Sequence changes in a nanobody against a Streptomyces kinase

The target is a serine/threonine protein kinase from Streptomyces, possibly a single domain of it.

Target sequence: MTFGAAGDDRTLAITYSKRVGPDPVAVWRDEVEPNLEQSGDYRRIGEIRATTYQGREAADMEWTADVDGTRVHTFGRGFLLGEGRSFSLRWTTPDADWEDKANQEALRAFLKTFRPGSG

Starting nanobody, numbered sequentially along the chain: QVQLVESGGGSVQAGGSLRLSCAASGNISNVAFMGWFRQAPGKEREGVAALHRLYGSTYYADSVKGRFTVSLDNAKNTVYLQMNSLKPEDTALYYCAADEVGLYFRPLSPSEYDYWGQGTQVTVSA

Predicted complex (target, then binder):
């Protein structure tokens, strides 16, 4: 599921997966990143970092790539639901917009308010 | 909701030590980062130290590195700030804060934290 943000240049993708392993860092590194490396001039930014999200084990990855002639910057958070199930949230903007205060505030507001499951 | 109650502030001479405590209660299972911030009169609130509640990563402002230590007692849901070698410029109202989002981008930025305590005063005299 993909959403556009104000200004037409942000996207949010939400993916549900089954049969993921119990280590969300390993899911990014071993199952997701190899596919991302097919993108134009893919570059990971920093480490894949373990965190917690809504009381669940999670991991974050950040990368840039060329998509349809535009350099884009993506933040991804995967978090475990148990029993091999997970969600992945991906927030993508043009790379030039990534550091804009409005973009950073919107990402945080989304993560603060996103709630899987209640209706 | 998360409630935060600071304690341990007071007056001390330069070179002394204080230990601040922050007891967290309420819906704390979602808390990712906890941190200490301070605000001196006429200045903006600034980050002092923070840690990730589960993974234990710590972050410090350059001005306090080597002198202050942040730590957590998970059994008591209490974060501590051990302040050693205190200087008059450490004088401020100290706040405990908590964040449920868990982003590593800016762990010492006040804008990353939504839950705040009332503050405890630390005064360091020359």

All structures and outcomes here reflect how a computer model sees the interface, and none comes from an experiment.

1. What do Y113I and D114W do to the starting design, our first incumbent? In the binder's CDR3, Y113 grazes target R108, while D114 forms salt bridges with target R108 and K112. Result: the mutant is predicted to diminish binding greatly and is dropped. It has no reliable modelled pose. Losing an acid opposite two positive side chains is a plausible cause, though Y113I may contribute.

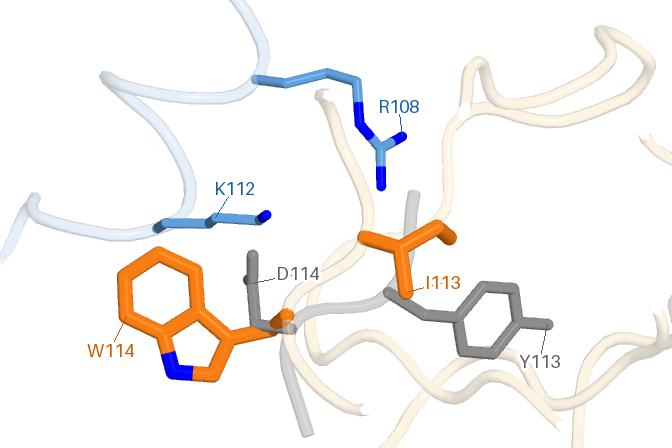
D114W and Y113I near target R108 and K112, with old side chains gray, new ones orange and target residues blue. In every panel, a dashed line is a polar contact in that particular model; the text goes by what most predictions agree on, which may be fewer bonds.

2. How does the binder fare with V101E and F105I in CDR3? V101 rests against target R108, L111 and K112, and its backbone hydrogen-bonds to target R77. F105 nestles among target E62, F75, W98 and L107. Result: the predicted effect is strongly negative, and the incumbent stays. No dependable pose emerges. Glutamate may dislike lying against a leucine, and isoleucine may fill an aromatic site poorly.

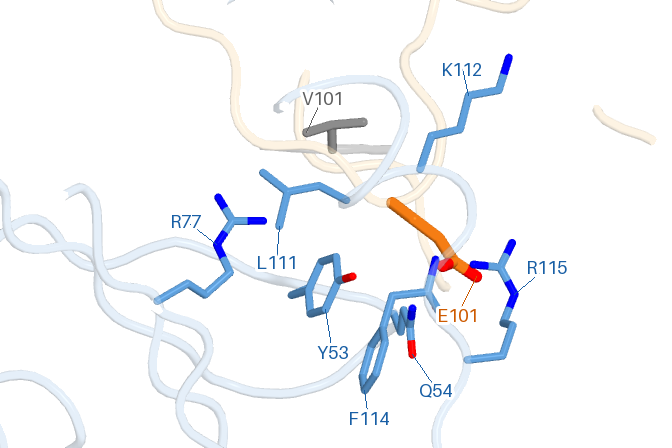
V101E laid onto the earlier design's pose, with target residues including R77, L111 and K112.

3. What follows from D99Q and L103R, also in CDR3? Binder D99 forms a salt bridge with target R108, and L103 lies against target F75 and L111. Result: this mutant ranks far worse than the incumbent. Its placement is uncertain, but an arginine facing hydrophobic residues, with positive charges nearby, seems a poor match. The share due to D99Q is unknown.

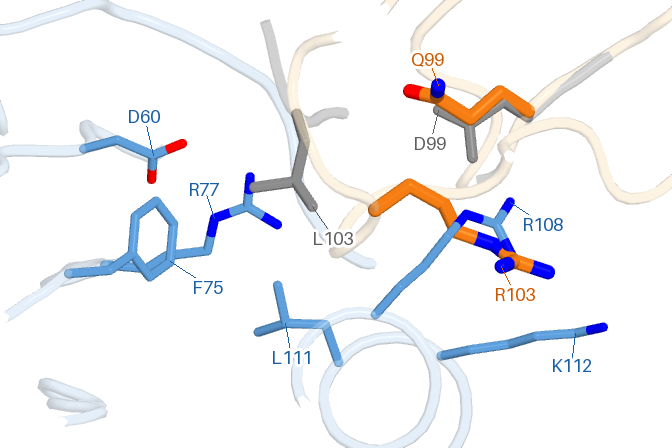
L103R and D99Q laid onto the earlier design's pose, near target F75, R77, R108 and L111.

4. Suppose the binder takes V31R and F105W? V31, in CDR1, only brushes target T52, whereas F105 sits in the site around target F75 and W98. Result: the pair is predicted to be very harmful and is discarded. The model cannot place it confidently. Tryptophan may be too bulky there, or the added arginine may be responsible.

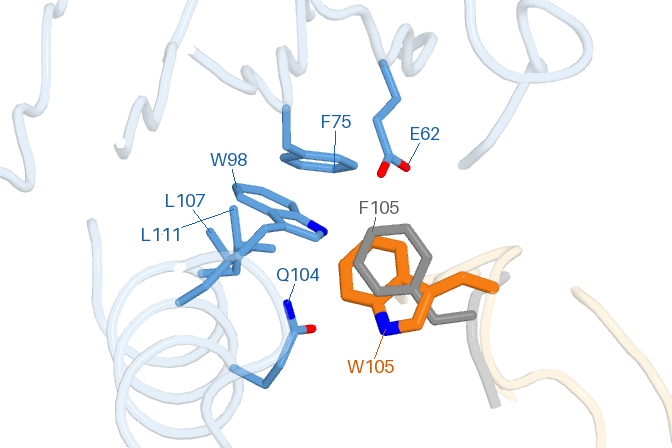
F105W with target E62, F75, W98, Q104, L107 and L111.

5. What about Y55F with D114M? Binder Y55, in CDR2, covers target A50, T51 and T52 and hydrogen-bonds to the T51 backbone. D114 pairs with target R108 and K112. Result: the combination is computed to be highly unfavorable, leaving the incumbent in place. There is no trustworthy pose. Phenylalanine keeps the ring and loses only a hydroxyl, so suspicion falls more on the missing acid.

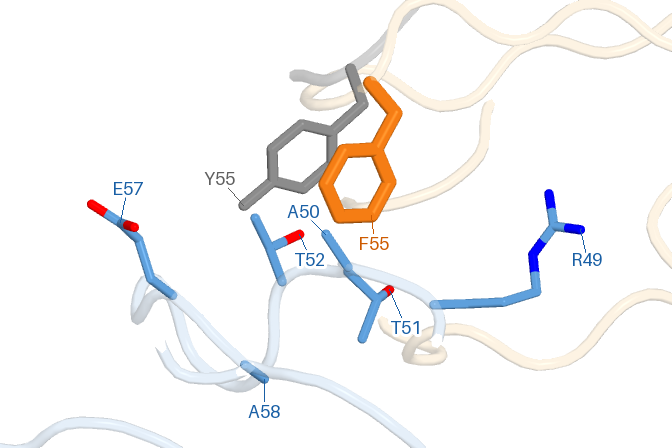
Y55F laid onto the earlier design's pose, with target residues including A50, T51 and T52.

6. How do D99P and G102N affect CDR3? Binder D99 pairs with target R108, and the G102 backbone hydrogen-bonds to target T51 and R77. Result: the mutant ranks far below the incumbent. Without a credible pose, we can only infer that the loop is disturbed: proline restricts the backbone, and asparagine adds bulk where glycine lets the chain approach closely.

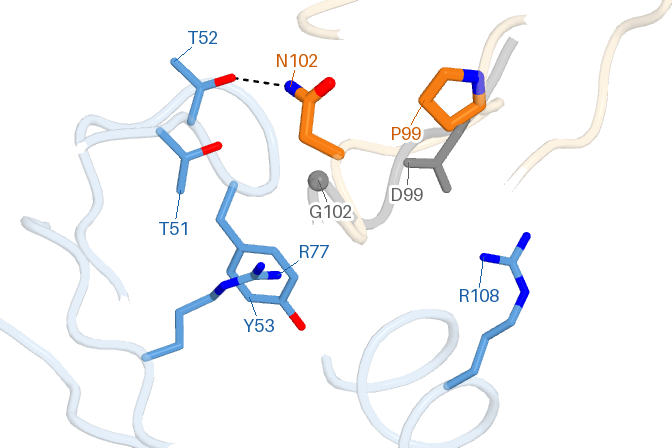
G102N and D99P near target T51, T52, Y53, R77 and R108.

7. Where do R53W and S109D lead? Neither binder residue, R53 in CDR2 or S109 in CDR3, has a lasting contact with the target. Result: the mutant is predicted to boost binding and becomes the incumbent. The new side chains make no lasting contacts either, so the interface does not explain the gain. Both replacements make the binder more negative, which might suit a site bearing several arginines.

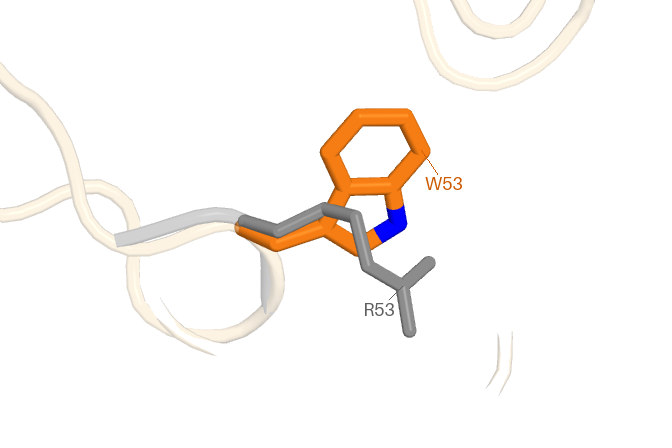
R53W, with no target residue close enough to be drawn.

8. What happens on adding L54S and P107A? Binder L54, in CDR2, leans on target T52, while P107, in CDR3, has no persistent target contact. Result: the predicted effect is strongly positive, and both replacements join the incumbent. S54 just skims target T52, and A107 still makes no steady contact. Elsewhere, binder L103 gains packing on target L107, F105 reaches target Q104, and Y104 hydrogen-bonds to target E62. The binder gives up the D99 salt bridge and the hydrogen bonds from G102 to target T51 and Y104 to target A50. Removing proline may let CDR3 settle differently, but neither replacement is tested alone.

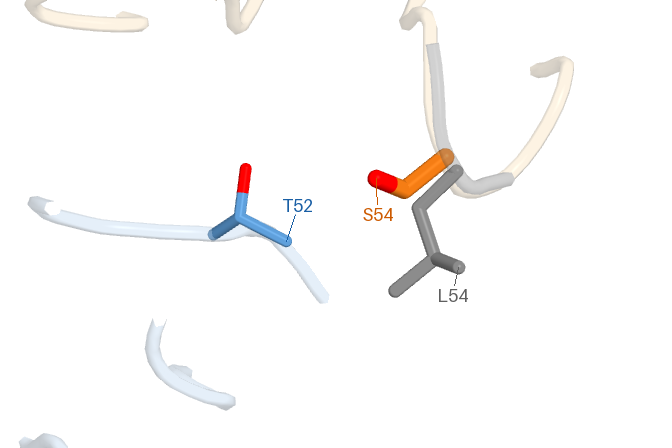
L54S beside target T52.

9. What is the effect of F105N and Y113P? Binder F105 now lies against target F75, W98 and Q104, and Y113 grazes target R108. Result: the mutant is predicted to be very harmful and is set aside. N105 has no stable contact, and P113 only brushes target R108 and K112. Binder V101 and L103 lose some packing, although G102 regains its bond to target T51 and E112 packs against target R108. A small polar side chain probably cannot stand in for the ring, and proline may also strain the loop.

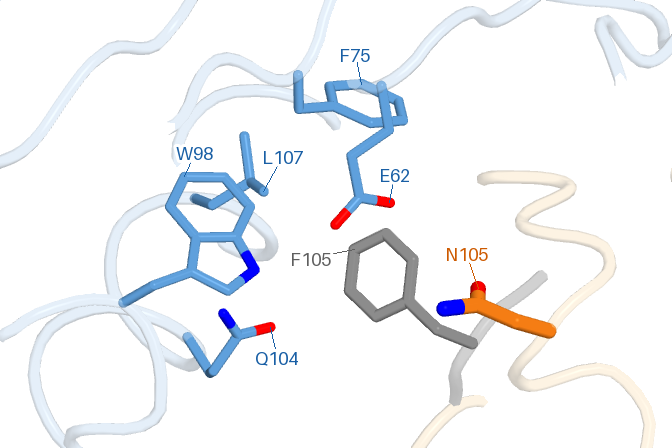
F105N with target E62, F75, W98, Q104 and L107.

10. How do A32Y and Y113F compare with the incumbent? Binder A32, in CDR1, has only a marginal contact with target T52, as does Y113 with target R108. Result: they rank far worse and are not kept. No convincing pose is found. Tyrosine may crowd the space around position 32, or the Y113 hydroxyl may support the binder's own structure.

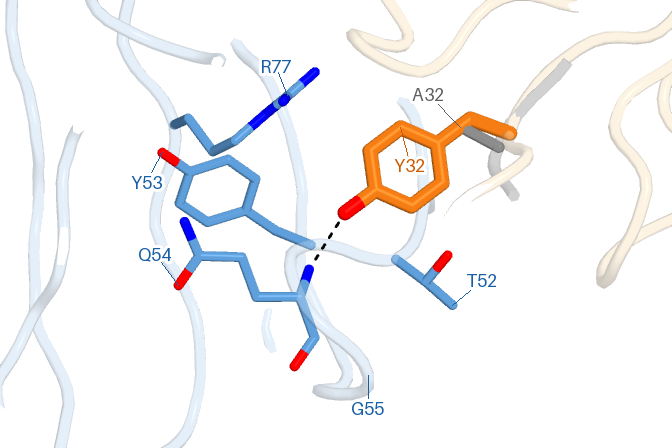
A32Y near target T52, Y53, Q54, G55 and R77.

11. What comes of Y55W and E112N? Binder Y55 spans target A50 to T52, and E112 holds target R108 through a salt bridge and a backbone hydrogen bond. Result: the mutant is computed to be unfavorable, so the incumbent stands. W55 hydrogen-bonds to the target T51 backbone but loses packing on T52. N112 keeps the backbone bond and trades the salt bridge for a hydrogen bond. The returning salt bridge between binder D99 and target R108 apparently does not compensate for these changes.

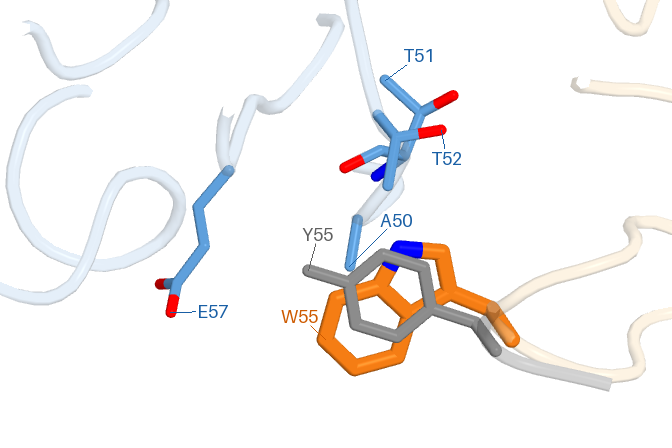
Y55W with target A50, T51, T52 and E57.

12. And D99Q with Y113L? In the incumbent, both binder residues only skim target R108. Result: predicted binding is sharply diminished, and the mutant is dropped. It has no reliable pose, and such light contacts do not account for the loss. These residues at the base of CDR3 may help hold the loop in shape.

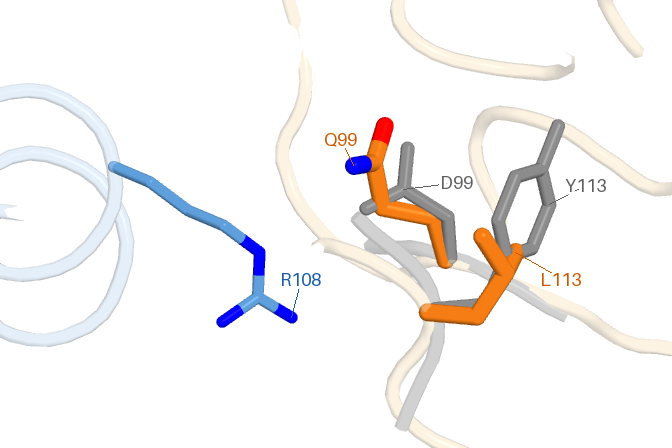
Y113L and D99Q laid onto the earlier design's pose, beside target R108.

13. What do R106K and S111G bring to CDR3? Binder R106 forms a salt bridge with target E105 while sitting near the like charge of target R108. Binder S111 hydrogen-bonds to that same glutamate. Result: the mutant ranks worse, and the incumbent remains. K106 rests on target Q104, which binder F105 no longer packs against. G111 just brushes target R108, and binder E112 gains packing there. Losing both links to target E105 is the likely cost.

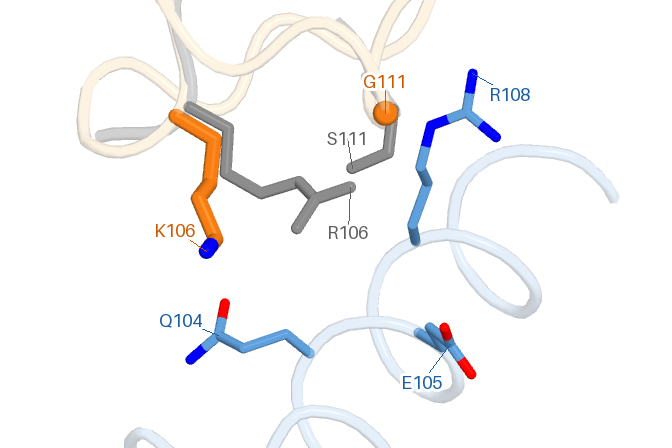
R106K and S111G with target Q104, E105 and R108.

14. How does the binder respond to Y55N and R106N? Y55 covers target A50 to T52, and R106 pairs with target E105. Result: the predicted effect is strongly negative, and neither is retained. N55 hydrogen-bonds to the target A50 backbone and N106 to target Q104, while binder H52 loses its packing on target T52. Binder D99 and E112 gain contacts with target R108. The new hydrogen bonds seem a poor exchange for a ring's broad contact and a salt bridge.

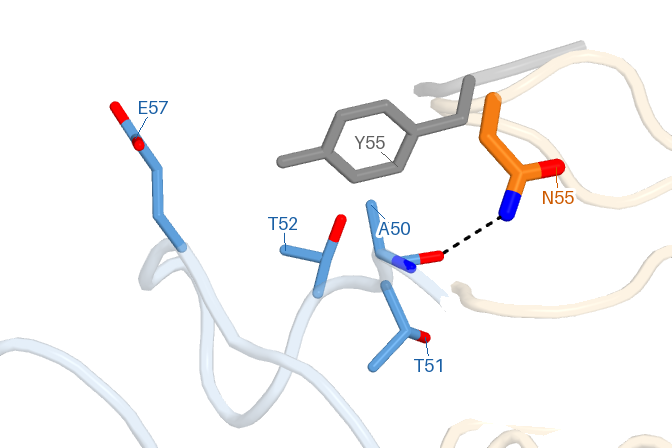
Y55N with target A50, T51, T52 and E57.

15. What if the replacements are H52Y and F105S? Binder H52, in CDR2, lies against target T51 and T52 and hydrogen-bonds to T51. F105 contacts target F75, W98 and Q104. Result: the pair is computed to be highly unfavorable and is discarded. The pose is uncertain. Serine presumably leaves the aromatic site unfilled, and tyrosine may be too long for the histidine's place.

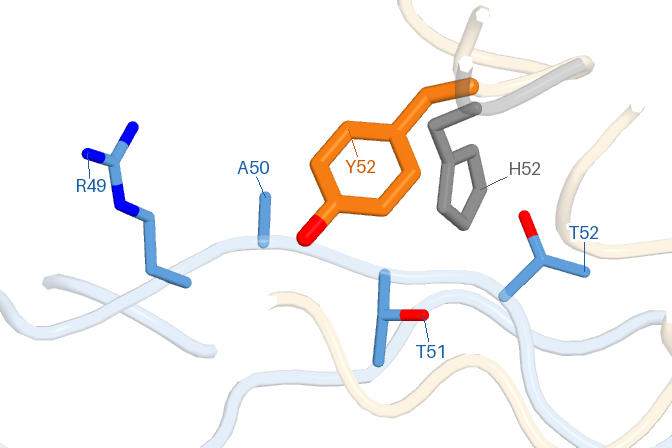
H52Y near target R49, A50, T51 and T52.

16. How do Y104G and D114Y fare? Binder Y104 rests on target R49 and hydrogen-bonds to target E62, while D114 bridges target R108 and K112. Result: the mutant ranks far worse, and the incumbent is kept. No dependable pose appears. Glycine removes the whole ring and tyrosine removes the charge, so either could be responsible.

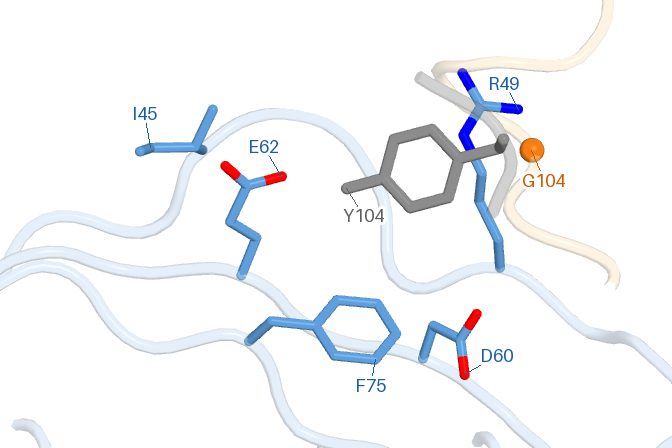
Y104G with target I45, R49, D60, E62 and F75.

The best design overall is mutant 8, which carries R53W, L54S, P107A and S109D and ranks far better than the start, with a confidently predicted interface.

Final sequence: QVQLVESGGGSVQAGGSLRLSCAASGNISNVAFMGWFRQAPGKEREGVAALHWSYGSTYYADSVKGRFTVSLDNAKNTVYLQMNSLKPEDTALYYCAADEVGLYFRALDPSEYDYWGQGTQVTVSA

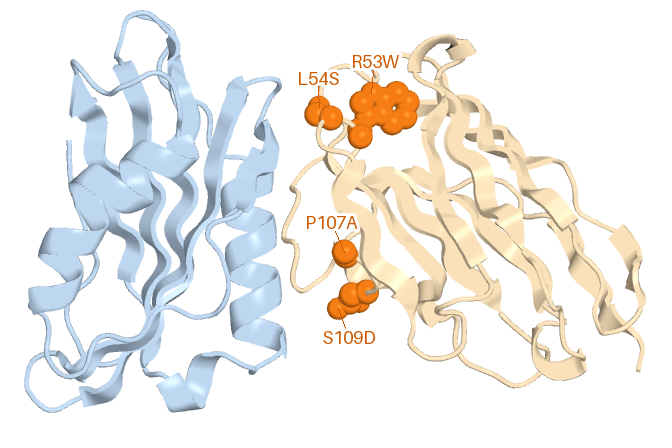
The whole final complex, with the target pale blue, the binder pale orange and side chains that differ from the start as orange spheres.

What does this target want from a binder? The predictions favor a hydrophobic stretch of CDR3, with V101, L103 and F105 covering target F75, W98, L107 and L111 between them, and G102 bonding through its backbone to target R77. They favor matched charges around it: binder E112 and D114 facing target R108 and K112, and binder R106, aided by S111, facing target E105. Along the target's strands, they favor binder H52 and Y55 on A50 to T52, and binder Y104 reaching R49 and E62. Binder N30 adds contacts with the target loop at Q54 and G55.

The predictions argue against charges at binder positions 101 and 103, against replacing F105 with anything tried, and against removing the acid at 114. Every mutant altering D99 or Y113 also ranks far worse. The predicted gains come from positions with little or no target contact, leaving the main contact residues intact. Since all replacements come in pairs, each preference for a single position remains an inference.